The target is origin of replication complex subunit 2 (ORC2) from Arabidopsis thaliana: MEDIENIEEDEYGFSRNYFLAKELGGASKRSAHKLSDIHIVDEQELRETASTIEMKHSKEISELMSDYKTMYSKWVFELRCGFGLLMYGFGSKKALVEDFASASLTDYSVVVINGYLPSVNLKQVLLALAELLSELLKCKRKSSGSLSKGQETFPSRSMDDILSFLHGPQSGDKDCFICVVVHNIDGPALRDPESQQTLARLSSCSHIRLVASIDHVNAPLLWDKKMVHKQFNWLWHHVPTFAPYNVEGVFFPLVLAQGSTAQTAKTAAIVLQSLTPNGQNVFKILAEYQLSHPDEDGMPTDDLYSASRERFFVSSQVTLNSHLTEFKDHELVKTKRNSDGQECLNIPLTSDAIRQLLLDLNQ

The starting binder is a nanobody: QVQLQESGGGLVQPGGSLRLSCAASGFTFSNYVMYWVRQAPEKGLEWVSTISTGGGSTYYKDSVKGRFTVSRDNAKNTLYLQMNSLKPEDAAQYYCARGEPGFYILTKAPRYMDVRGQGTQVTVSS

Backbone model:
């Protein structure tokens, strides 16, 4: 990657472009430099190159971090009001979030969960939180001491029992909480529905506040409407850092750590290889059209149907629509309208990435 | 099969320096938060420092802040403690400990510490 300044200047879309690139090339507008401006390399070569790249623009990044520090008091206020904080943006957010906790949450107990690891023992997290809450509430209650000895949790209790204990105590003091920092709440240890339901239930406890980061573009798909509106209660904070994923990258795909577009093409190839041969061939028609017509906004849907039917890859519009739905669900293809009002299909990858993808598929 | 082997202790004068090492084996070292703890004669274990799984976050007991530096090399499965400006009250048997996988408590001594080695003695005398 020779130039990242255009990515830095896109306030709204930067983190979405990053998330979309990490997942399968995404549907973003590509306001940054196109992938055609870079040399395509294999995954191992990218890892080696990225590990040796020195940070550019260090002064501008340092000024950005200083600007985020001015927001710390607002973030504390938002936690006191009962919101969860969700941090997104290009680059590792680990150092920023830990600096926030160390500088501004010194009066609170803070539990840090490393979601980027392959496994996390959430029951042990809940047990630790129950012990911390018991200590916190002993201070606030000023109890006689003869009560509450039976409130301590035991290791043999179920997670439901521990969560019920965490929900039980109530206090009107908005400064009376334990902060849970979740690095990569979308990470491999936490991505399953049961873990997310546990975290949502934890977030709904009156004495618990979450600060979390995400890196996957599909992270919001982890949550249903109840989780978002009644339990997590997220405030979204765009905090691009441009920091390397030195810690997280050991456990995440290299695309997450380095933002490489060649890994996006390999990720797309893996998804495509899981599809039927006819689905792969429909995608190849679109890809070849886009390479042949670089000045167009994509291939008209009617033209794709005609070409696919002529080659016997689909028997009907319903079959084509099934393939297109699958492509869109994996963000391999996006739709938009050209200047004539026709619906067009576009692969949100550069020409070089598309060429690499076609080479991988013809194996 | 989990093993932690401490080394690098010795006798030093007040104000001196030592570098402790902890060699780990039998587990995936990079998945664990690591701790240094110490024990003076007839006292319990005292938490000294914490280092995150990748080494990017470090925490210290107030009495050693600015004098001690914890670090790790995940490629060599080794934990380090650089101790500078040593005081007589730092004299103790030093142990490394591994934490629970996947989480830690940022601003408090750890809830559980898995101490396995024999430790290494640090003696400070004039």
């Amino acid at each position: 990657m020779e130039d990242i300044e255009n990515i830095e200047e896109d306030e709204y879309g930067f983190s979405r472009n990053y998330f979309l690139a990490k997942e399968l090339g995404g549907a973003s507008k590509r306001s940054a430099h196109k992938l055609s401006d870079i040399h395509i390399v294999d995954e191992q070569e990218l890892r080696e190159t990225a590990s040796t790249i020195e940070m550019k623009h260090s002064k501008e990044i340092s000024e950005l971090m200083s600007d985020y520090k001015t927001m710390y008091s607002k973030w504390v206020f938002e936690l006191r009001c009962g919101f969860g904080l969700l941090m997104y943006g290009f680059g590792s957010k680990k150092a920023l979030v830990e600096d926030f906790a160390s500088a501004s949450l010194t009066d609170y107990s803070v539990v840090v969960i490393n979601g980027y690891l392959p496994s996390v023992n959430l029951k042990q997290v809940l047990l630790a939180l129950a012990e911390l809450l018991s200590e916190l509430l002993k201070c606030k209650r000023k109890s006689s001491g003869s009560l509450s000895k039976g409130q301590e949790t035991f290791p043999s209790r179920s997670m439901d029992d521990i969560l019920s204990f965490l929900h039980g105590p109530q206090s009107g003091d908005k400064d009376c909480f334990i902060c849970v920092v979740v690095h990569n709440i979308d990470g491999p240890a936490l991505r399953d529905p049961e873990s997310q339901q546990t975290l949502a239930r934890l977030s709904s406890c009156s004495h618990i506040r979450l600060v979390a980061s995400i890196d996957h573009v599909n992270a919001p798909l982890l949550w249903d409407k109840k989780m978002v509106h009644k339990q997590f209660n997220w405030l979204w904070h765009h905090v691009p850092t441009f920091a390397p994923y030195n810690v997280e990258g050991v456990f995440f795909p290299l695309v997450l750590a380095q933002g490489s577009t060649a890994q996006t093409a390999k990720t797309a190839a893996i998804v495509l290889q899981s599809l039927t041969p006819n689905g792969q061939n429909v995608f190849k028609i679109l890809a070849e059209y886009q390479l042949s017509h670089p000045d167009e906004d994509g291939m008209p849907t009617d033209d794709l149907y005609s070409a696919s039917r002529e080659r016997f890859f689909v028997s009907s519009q319903v079959t084509l629509n099934s393939h297109l739905t699958e492509f869109k669900d994996h963000e391999l293809v996006k739709t938009k309208r050209n200047s004539d009002g026709q619906e067009c299909l576009n692969i949100p990858l550069t020409s070089d990435a598309i060429r690499q993808l076609l080479l991988d598929l013809n194996q | 099969q989990v093993q932690l082997q401490e080394s690098g202790g010795g006798l030093v004068q007040p104000g001196g320096s030592l570098r402790l090492s902890c060699a780990a084996s039998g587990f995936t070292f990079s998945n664990y938060v690591m701790y240094w703890v110490r024990q003076a004669p007839e006292k319990g274990l005292e938490w000294v420092s914490t280092i995150s799984t990748g080494g990017g976050s470090t925490y210290y007991k107030d009495s050693v802040k600015g004098r001690f530096t914890v670090s790790r090399d995940n490629a060599k499965n080794t934990l380090y403690l650089q101790m500078n400006s040593l005081k007589p009250e730092d004299a103790a048997q030093y142990y490394c400990a591994r934490g629970e996988p996947g989480f830690y408590i940022l601003t408090k001594a750890p809830r559980y510490m898995d101490v396995r080695g024999q430790g290494t003695q640090v003696t400070v005398s004039s």

Numbering is sequential along each chain and follows no antibody scheme. The site centres on a target strand, V110 to N114, with helices carrying K94 to S102 and Q124 to E135 nearby. The binder's CDR3 loop pairs with the strand through backbone hydrogen bonds, while CDR2 reaches target E98 and Y116.

Nothing here is measured: all structures are predicted, and each effect is judged by a computed score for the interface.

## Variant 1: N31Y, R111S

Binder N31 only grazes target L117 and F251, while binder R111 lies against A128 and forms a salt bridge with E131. With both replaced, the variant scores about level with the start, which remains the working design.

In a shifted pose, Y31 meets target N246, V247, V250 and F251, and S111 keeps little contact with E131. New contacts need not improve the prediction.

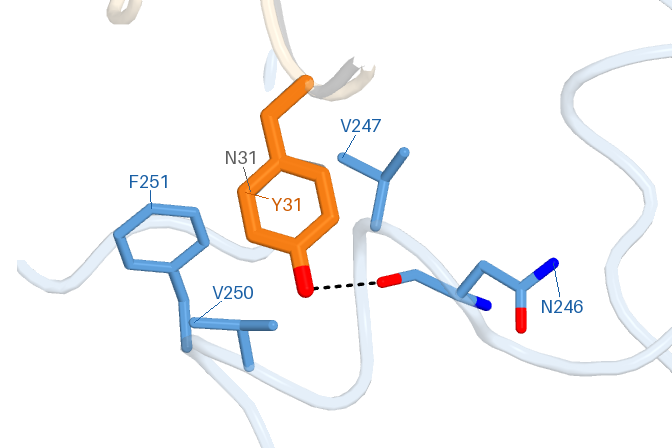
N31Y near target N246, V247, V250 and F251, with the old side chain gray, the new one orange and target residues blue. Dashes in these pictures mark polar contacts in a single prediction; the discussion ignores those that don't recur across predictions.

## Variant 2: R111S

Here the arginine paired with target E131 is replaced alone. The score is essentially unchanged, and the working design stays. Serine scarcely reaches E131, so this salt bridge appears dispensable.

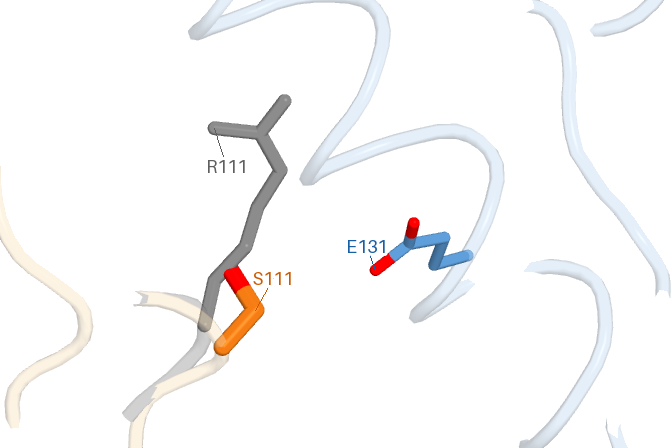
R111S beside target E131.

## Variant 3: G54Y, K108T, R111M

Binder G54 brushes target V247, K108 touches L132 and pairs with E135, and R111 pairs with E131. The three replacements are expected neither to help nor to hurt, and are dropped.

Y54 rests on target V247, T108 on S109, and M111 on A128, E131 and L132. This packing, with new hydrogen bonds from binder T107 and Y112, may offset the loss of both salt bridges.

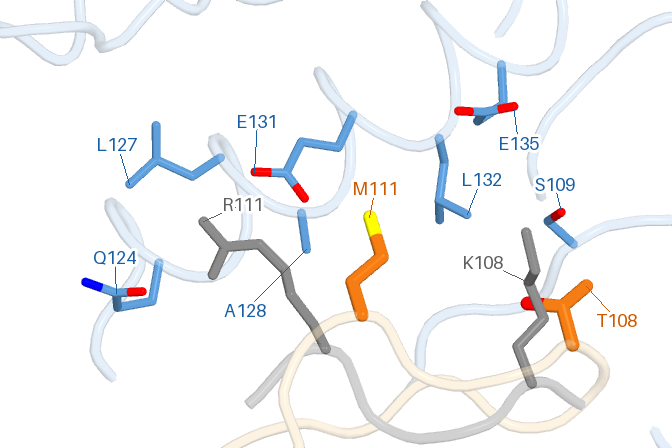
R111M and K108T with target residues including S109, A128, E131, L132 and E135.

## Variant 4: N31L, K108R, Y112W

Binder N31 makes faint contact with target L117 and F251, as does Y112 with Q124; K108 touches L132 and pairs with E135. This variant scores above the start and becomes the working design.

R108 bridges to both target E131 and E135, W112 lies against Q124, and L31 has no stable partner. Arginine's broad charged group plausibly suits two neighbouring acids, and tryptophan offers more packing surface, but their contributions are not separated here.

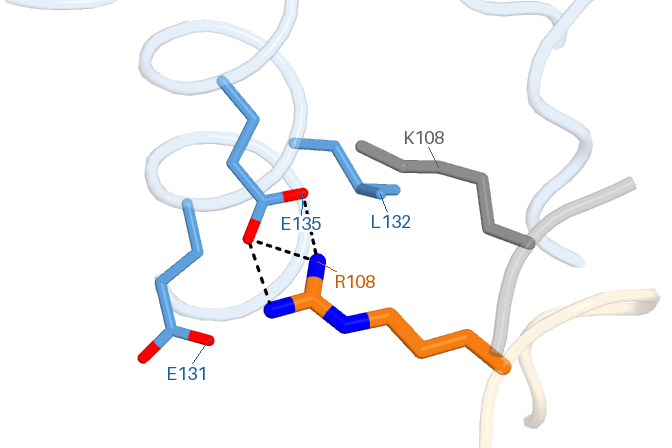
K108R beside target E131, L132 and E135.

## Variant 5: G102Q, Y104L, L106V

Binder G102, Y104 and L106 form backbone hydrogen bonds with target N114, V112 and V110, respectively. Replacing all three is expected to hurt greatly, so the working design stands.

No reliable pose emerges from which to read contacts. One possibility is that a side chain at binder position 102 disrupts the strand pairing that small, flexible glycine allows.

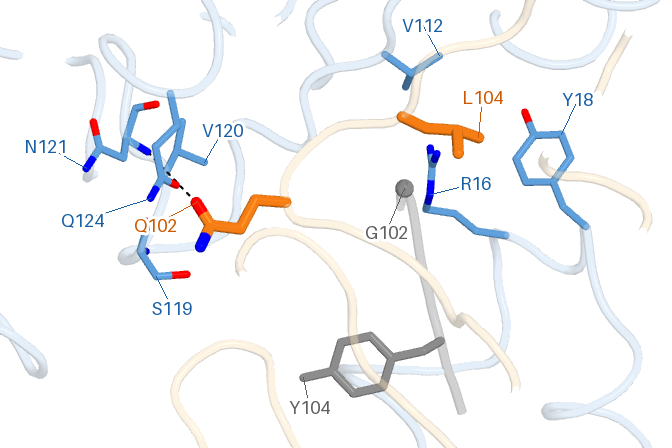
G102Q and Y104L with target residues including V112, S119, V120 and Q124.

## Variant 6: G102Y, F103W, R108H

Binder G102 bonds to target N114, F103 nestles among I113, Q124 and V125, and R108 pairs with E131 and E135. By the score this variant is far inferior, and it is discarded.

The pose is again uncertain. Loss of glycine is shared with variant 5, but crowding by tryptophan or histidine's mostly neutral charge could also be responsible.

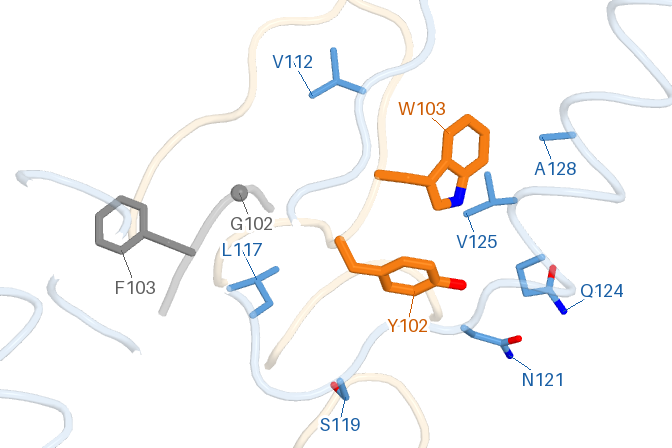
G102Y and F103W with target residues including V112, Q124, V125 and A128.

## Variant 7: V33A, S57I, R111S

Binder V33 has no lasting target contact, S57 skims E98, and R111 pairs with E131. The result scores slightly above the working design, and all three replacements carry forward.

I57 leans on target E98 and S102, A33 stays unengaged, and S111 gives up the salt bridge. Isoleucine's extra nonpolar surface may explain the small gain, though it is not tested alone.

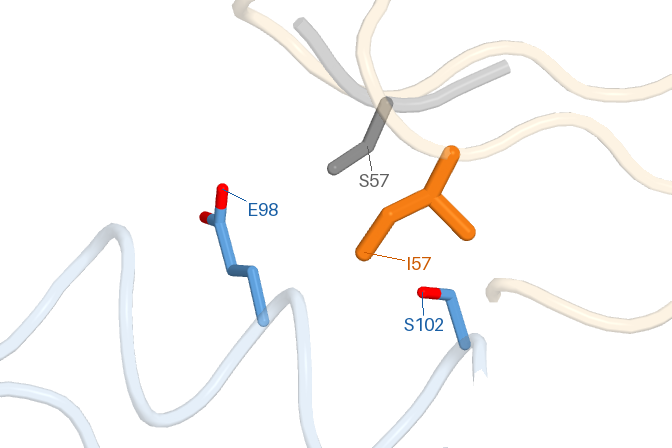
S57I beside target E98 and S102.

## Variant 8: Y35W, I57V, R108K

Binder Y35 lacks a stable target partner, I57 touches E98 and S102, and R108 spans E131 and E135. Scoring below the working design, this variant is set aside.

V57 keeps both contacts, but K108 pairs only with E135, and binder I105 leaves target A128. W35 also lacks a stable partner, so any harm from its bulk would probably be indirect.

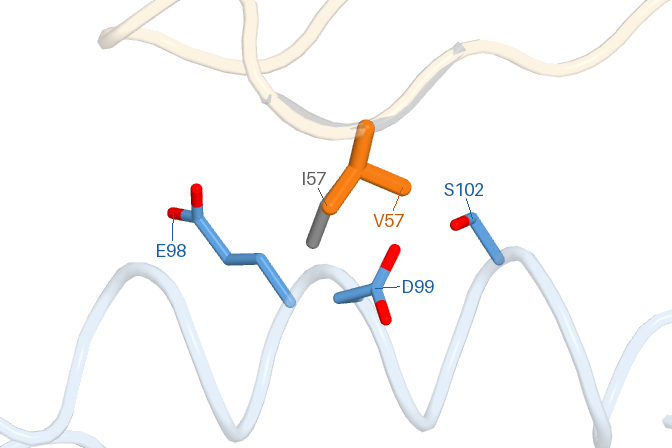
I57V near target E98, D99 and S102.

## Variant 9: L106M, R108K

Binder L106 holds target V110 through backbone and side chain, while R108 contacts E131, L132 and E135. The score hardly moves, and neither replacement is kept.

M106 preserves the backbone bond and also reaches target V112. K108 again pairs only with E135, so losing the E131 bridge does not always lower the score.

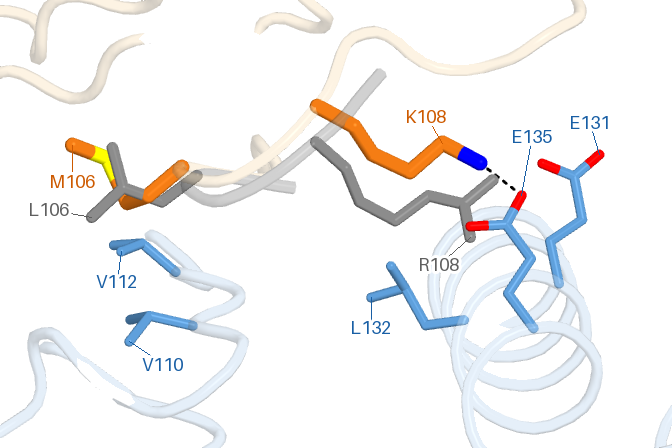
R108K and L106M with target V110, V112, E131, L132 and E135.

## Variant 10: I57V, L106M, R108K

The same two replacements are joined by one at binder I57, which touches target E98 and S102. This combination roughly ties with the working design, which is retained.

The pose shifts, placing V57 on target E98, M106 on A101 and V110, and K108 on L132 and E135. Tolerance of I57V and R108K here casts suspicion on Y35W in variant 8, unless methionine is compensating.

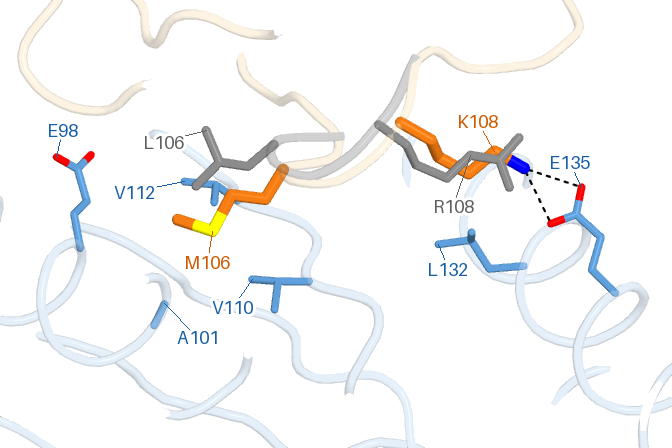
L106M and R108K with target residues including A101, V110, L132 and E135.

## Variant 11: Y104V

Binder Y104 lies against target V112 and bonds to its backbone. Valine makes no appreciable difference to the score and is not adopted. V104 keeps both interactions, suggesting that the aromatic ring is unnecessary for strand pairing.

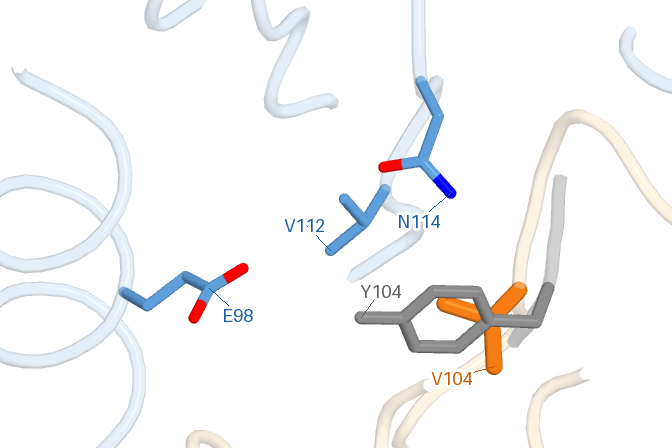
Y104V near target E98, V112 and N114.

## Variant 12: T53E, L106M

Binder T53 hydrogen-bonds to target K94, and L106 sits on V110. Together the replacements are expected to help, and they enter the working design.

In a shifted pose, E53 forms a salt bridge with target K94 and hydrogen bonds with N114 and Y116, while M106 covers A101, V110 and V112. These gains seem to outweigh any repulsion between E53 and nearby target E98.

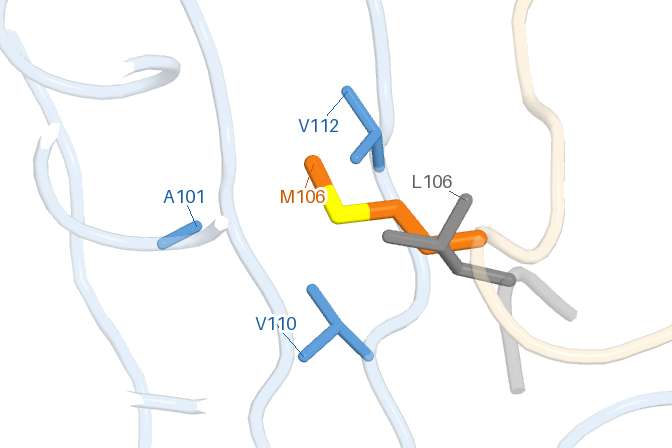
L106M beside target A101, V110 and V112.

## Variant 13: T28Q

Binder T28 rests on target I270 and hydrogen-bonds to Q273. Glutamine scores about the same, so threonine stays. Q28 only grazes I270 and loses the bonds to Q273, which suggests that these contacts contribute little.

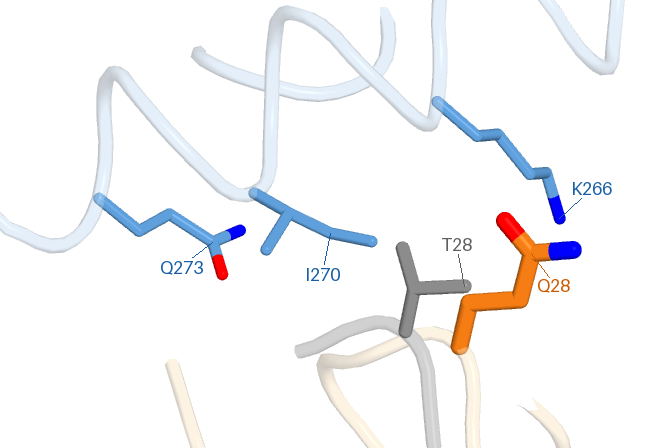
T28Q near target K266, I270 and Q273.

## Variant 14: R108K

Binder R108 touches target L132 and pairs with E131 and E135. Lysine is neither superior nor inferior by the score, and arginine stays.

K108 reaches both acids, so either cation seems adequate here. This variant differs from variant 9 only by T53E yet matches a better working design, which points to the glutamate as a source of the gain in variant 12.

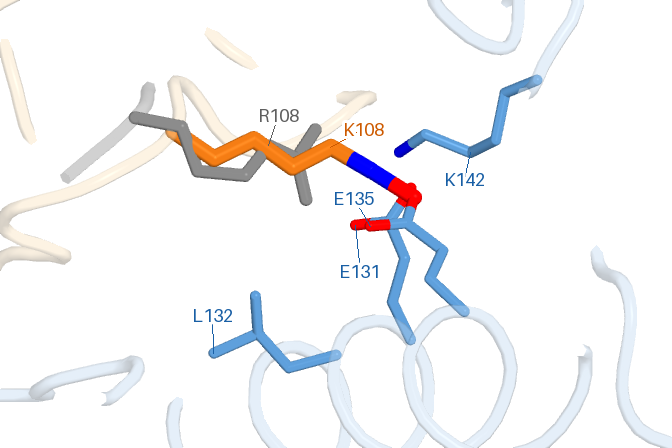
R108K with target E131, L132, E135 and K142.

## The resulting design

The best design is variant 12, which carries N31L, V33A, T53E, S57I, L106M, K108R, R111S and Y112W: QVQLQESGGGLVQPGGSLRLSCAASGFTFSLYAMYWVRQAPEKGLEWVSTISEGGGITYYKDSVKGRFTVSRDNAKNTLYLQMNSLKPEDAAQYYCARGEPGFYIMTRAPSWMDVRGQGTQVTVSS

It scores far above the start, although its predicted interface is only moderately confident.

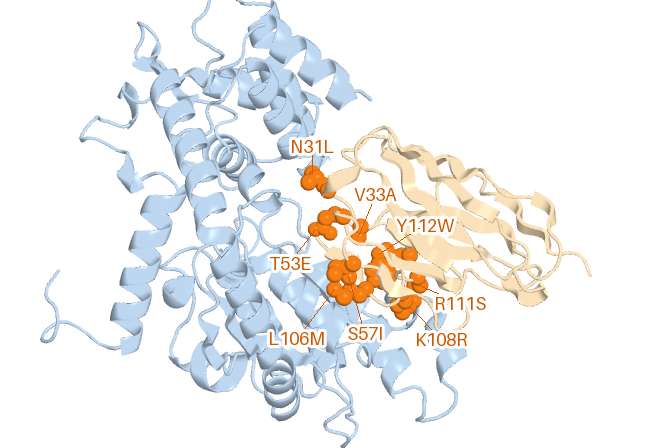
The final complex, with the target pale blue, the binder pale orange and side chains that differ from the start as orange spheres.

The predictions favor a binder whose CDR3 backbone, at positions 102, 104 and 106, pairs with target V110 to N114. Binder F103 fits among target I113, Q124, V125 and A128. Position 104 accepts tyrosine or valine, and 106 takes a nonpolar leucine or methionine.

Around this core, they favor glutamate at binder 53, facing target K94, N114 and Y116. The best design also has a cation at 108 facing target E131 and E135, an aliphatic side chain at 57, and tryptophan at 112 against target L127 and A128, though none is shown to help alone. Binder positions 28 and 111 appear tolerant.

The predictions disfavor the combinations that replace binder G102 along with other CDR3 residues, and the one containing Y35W. No single cause is established, so the cautious course is to keep G102 and F103 and avoid extra bulk at position 35.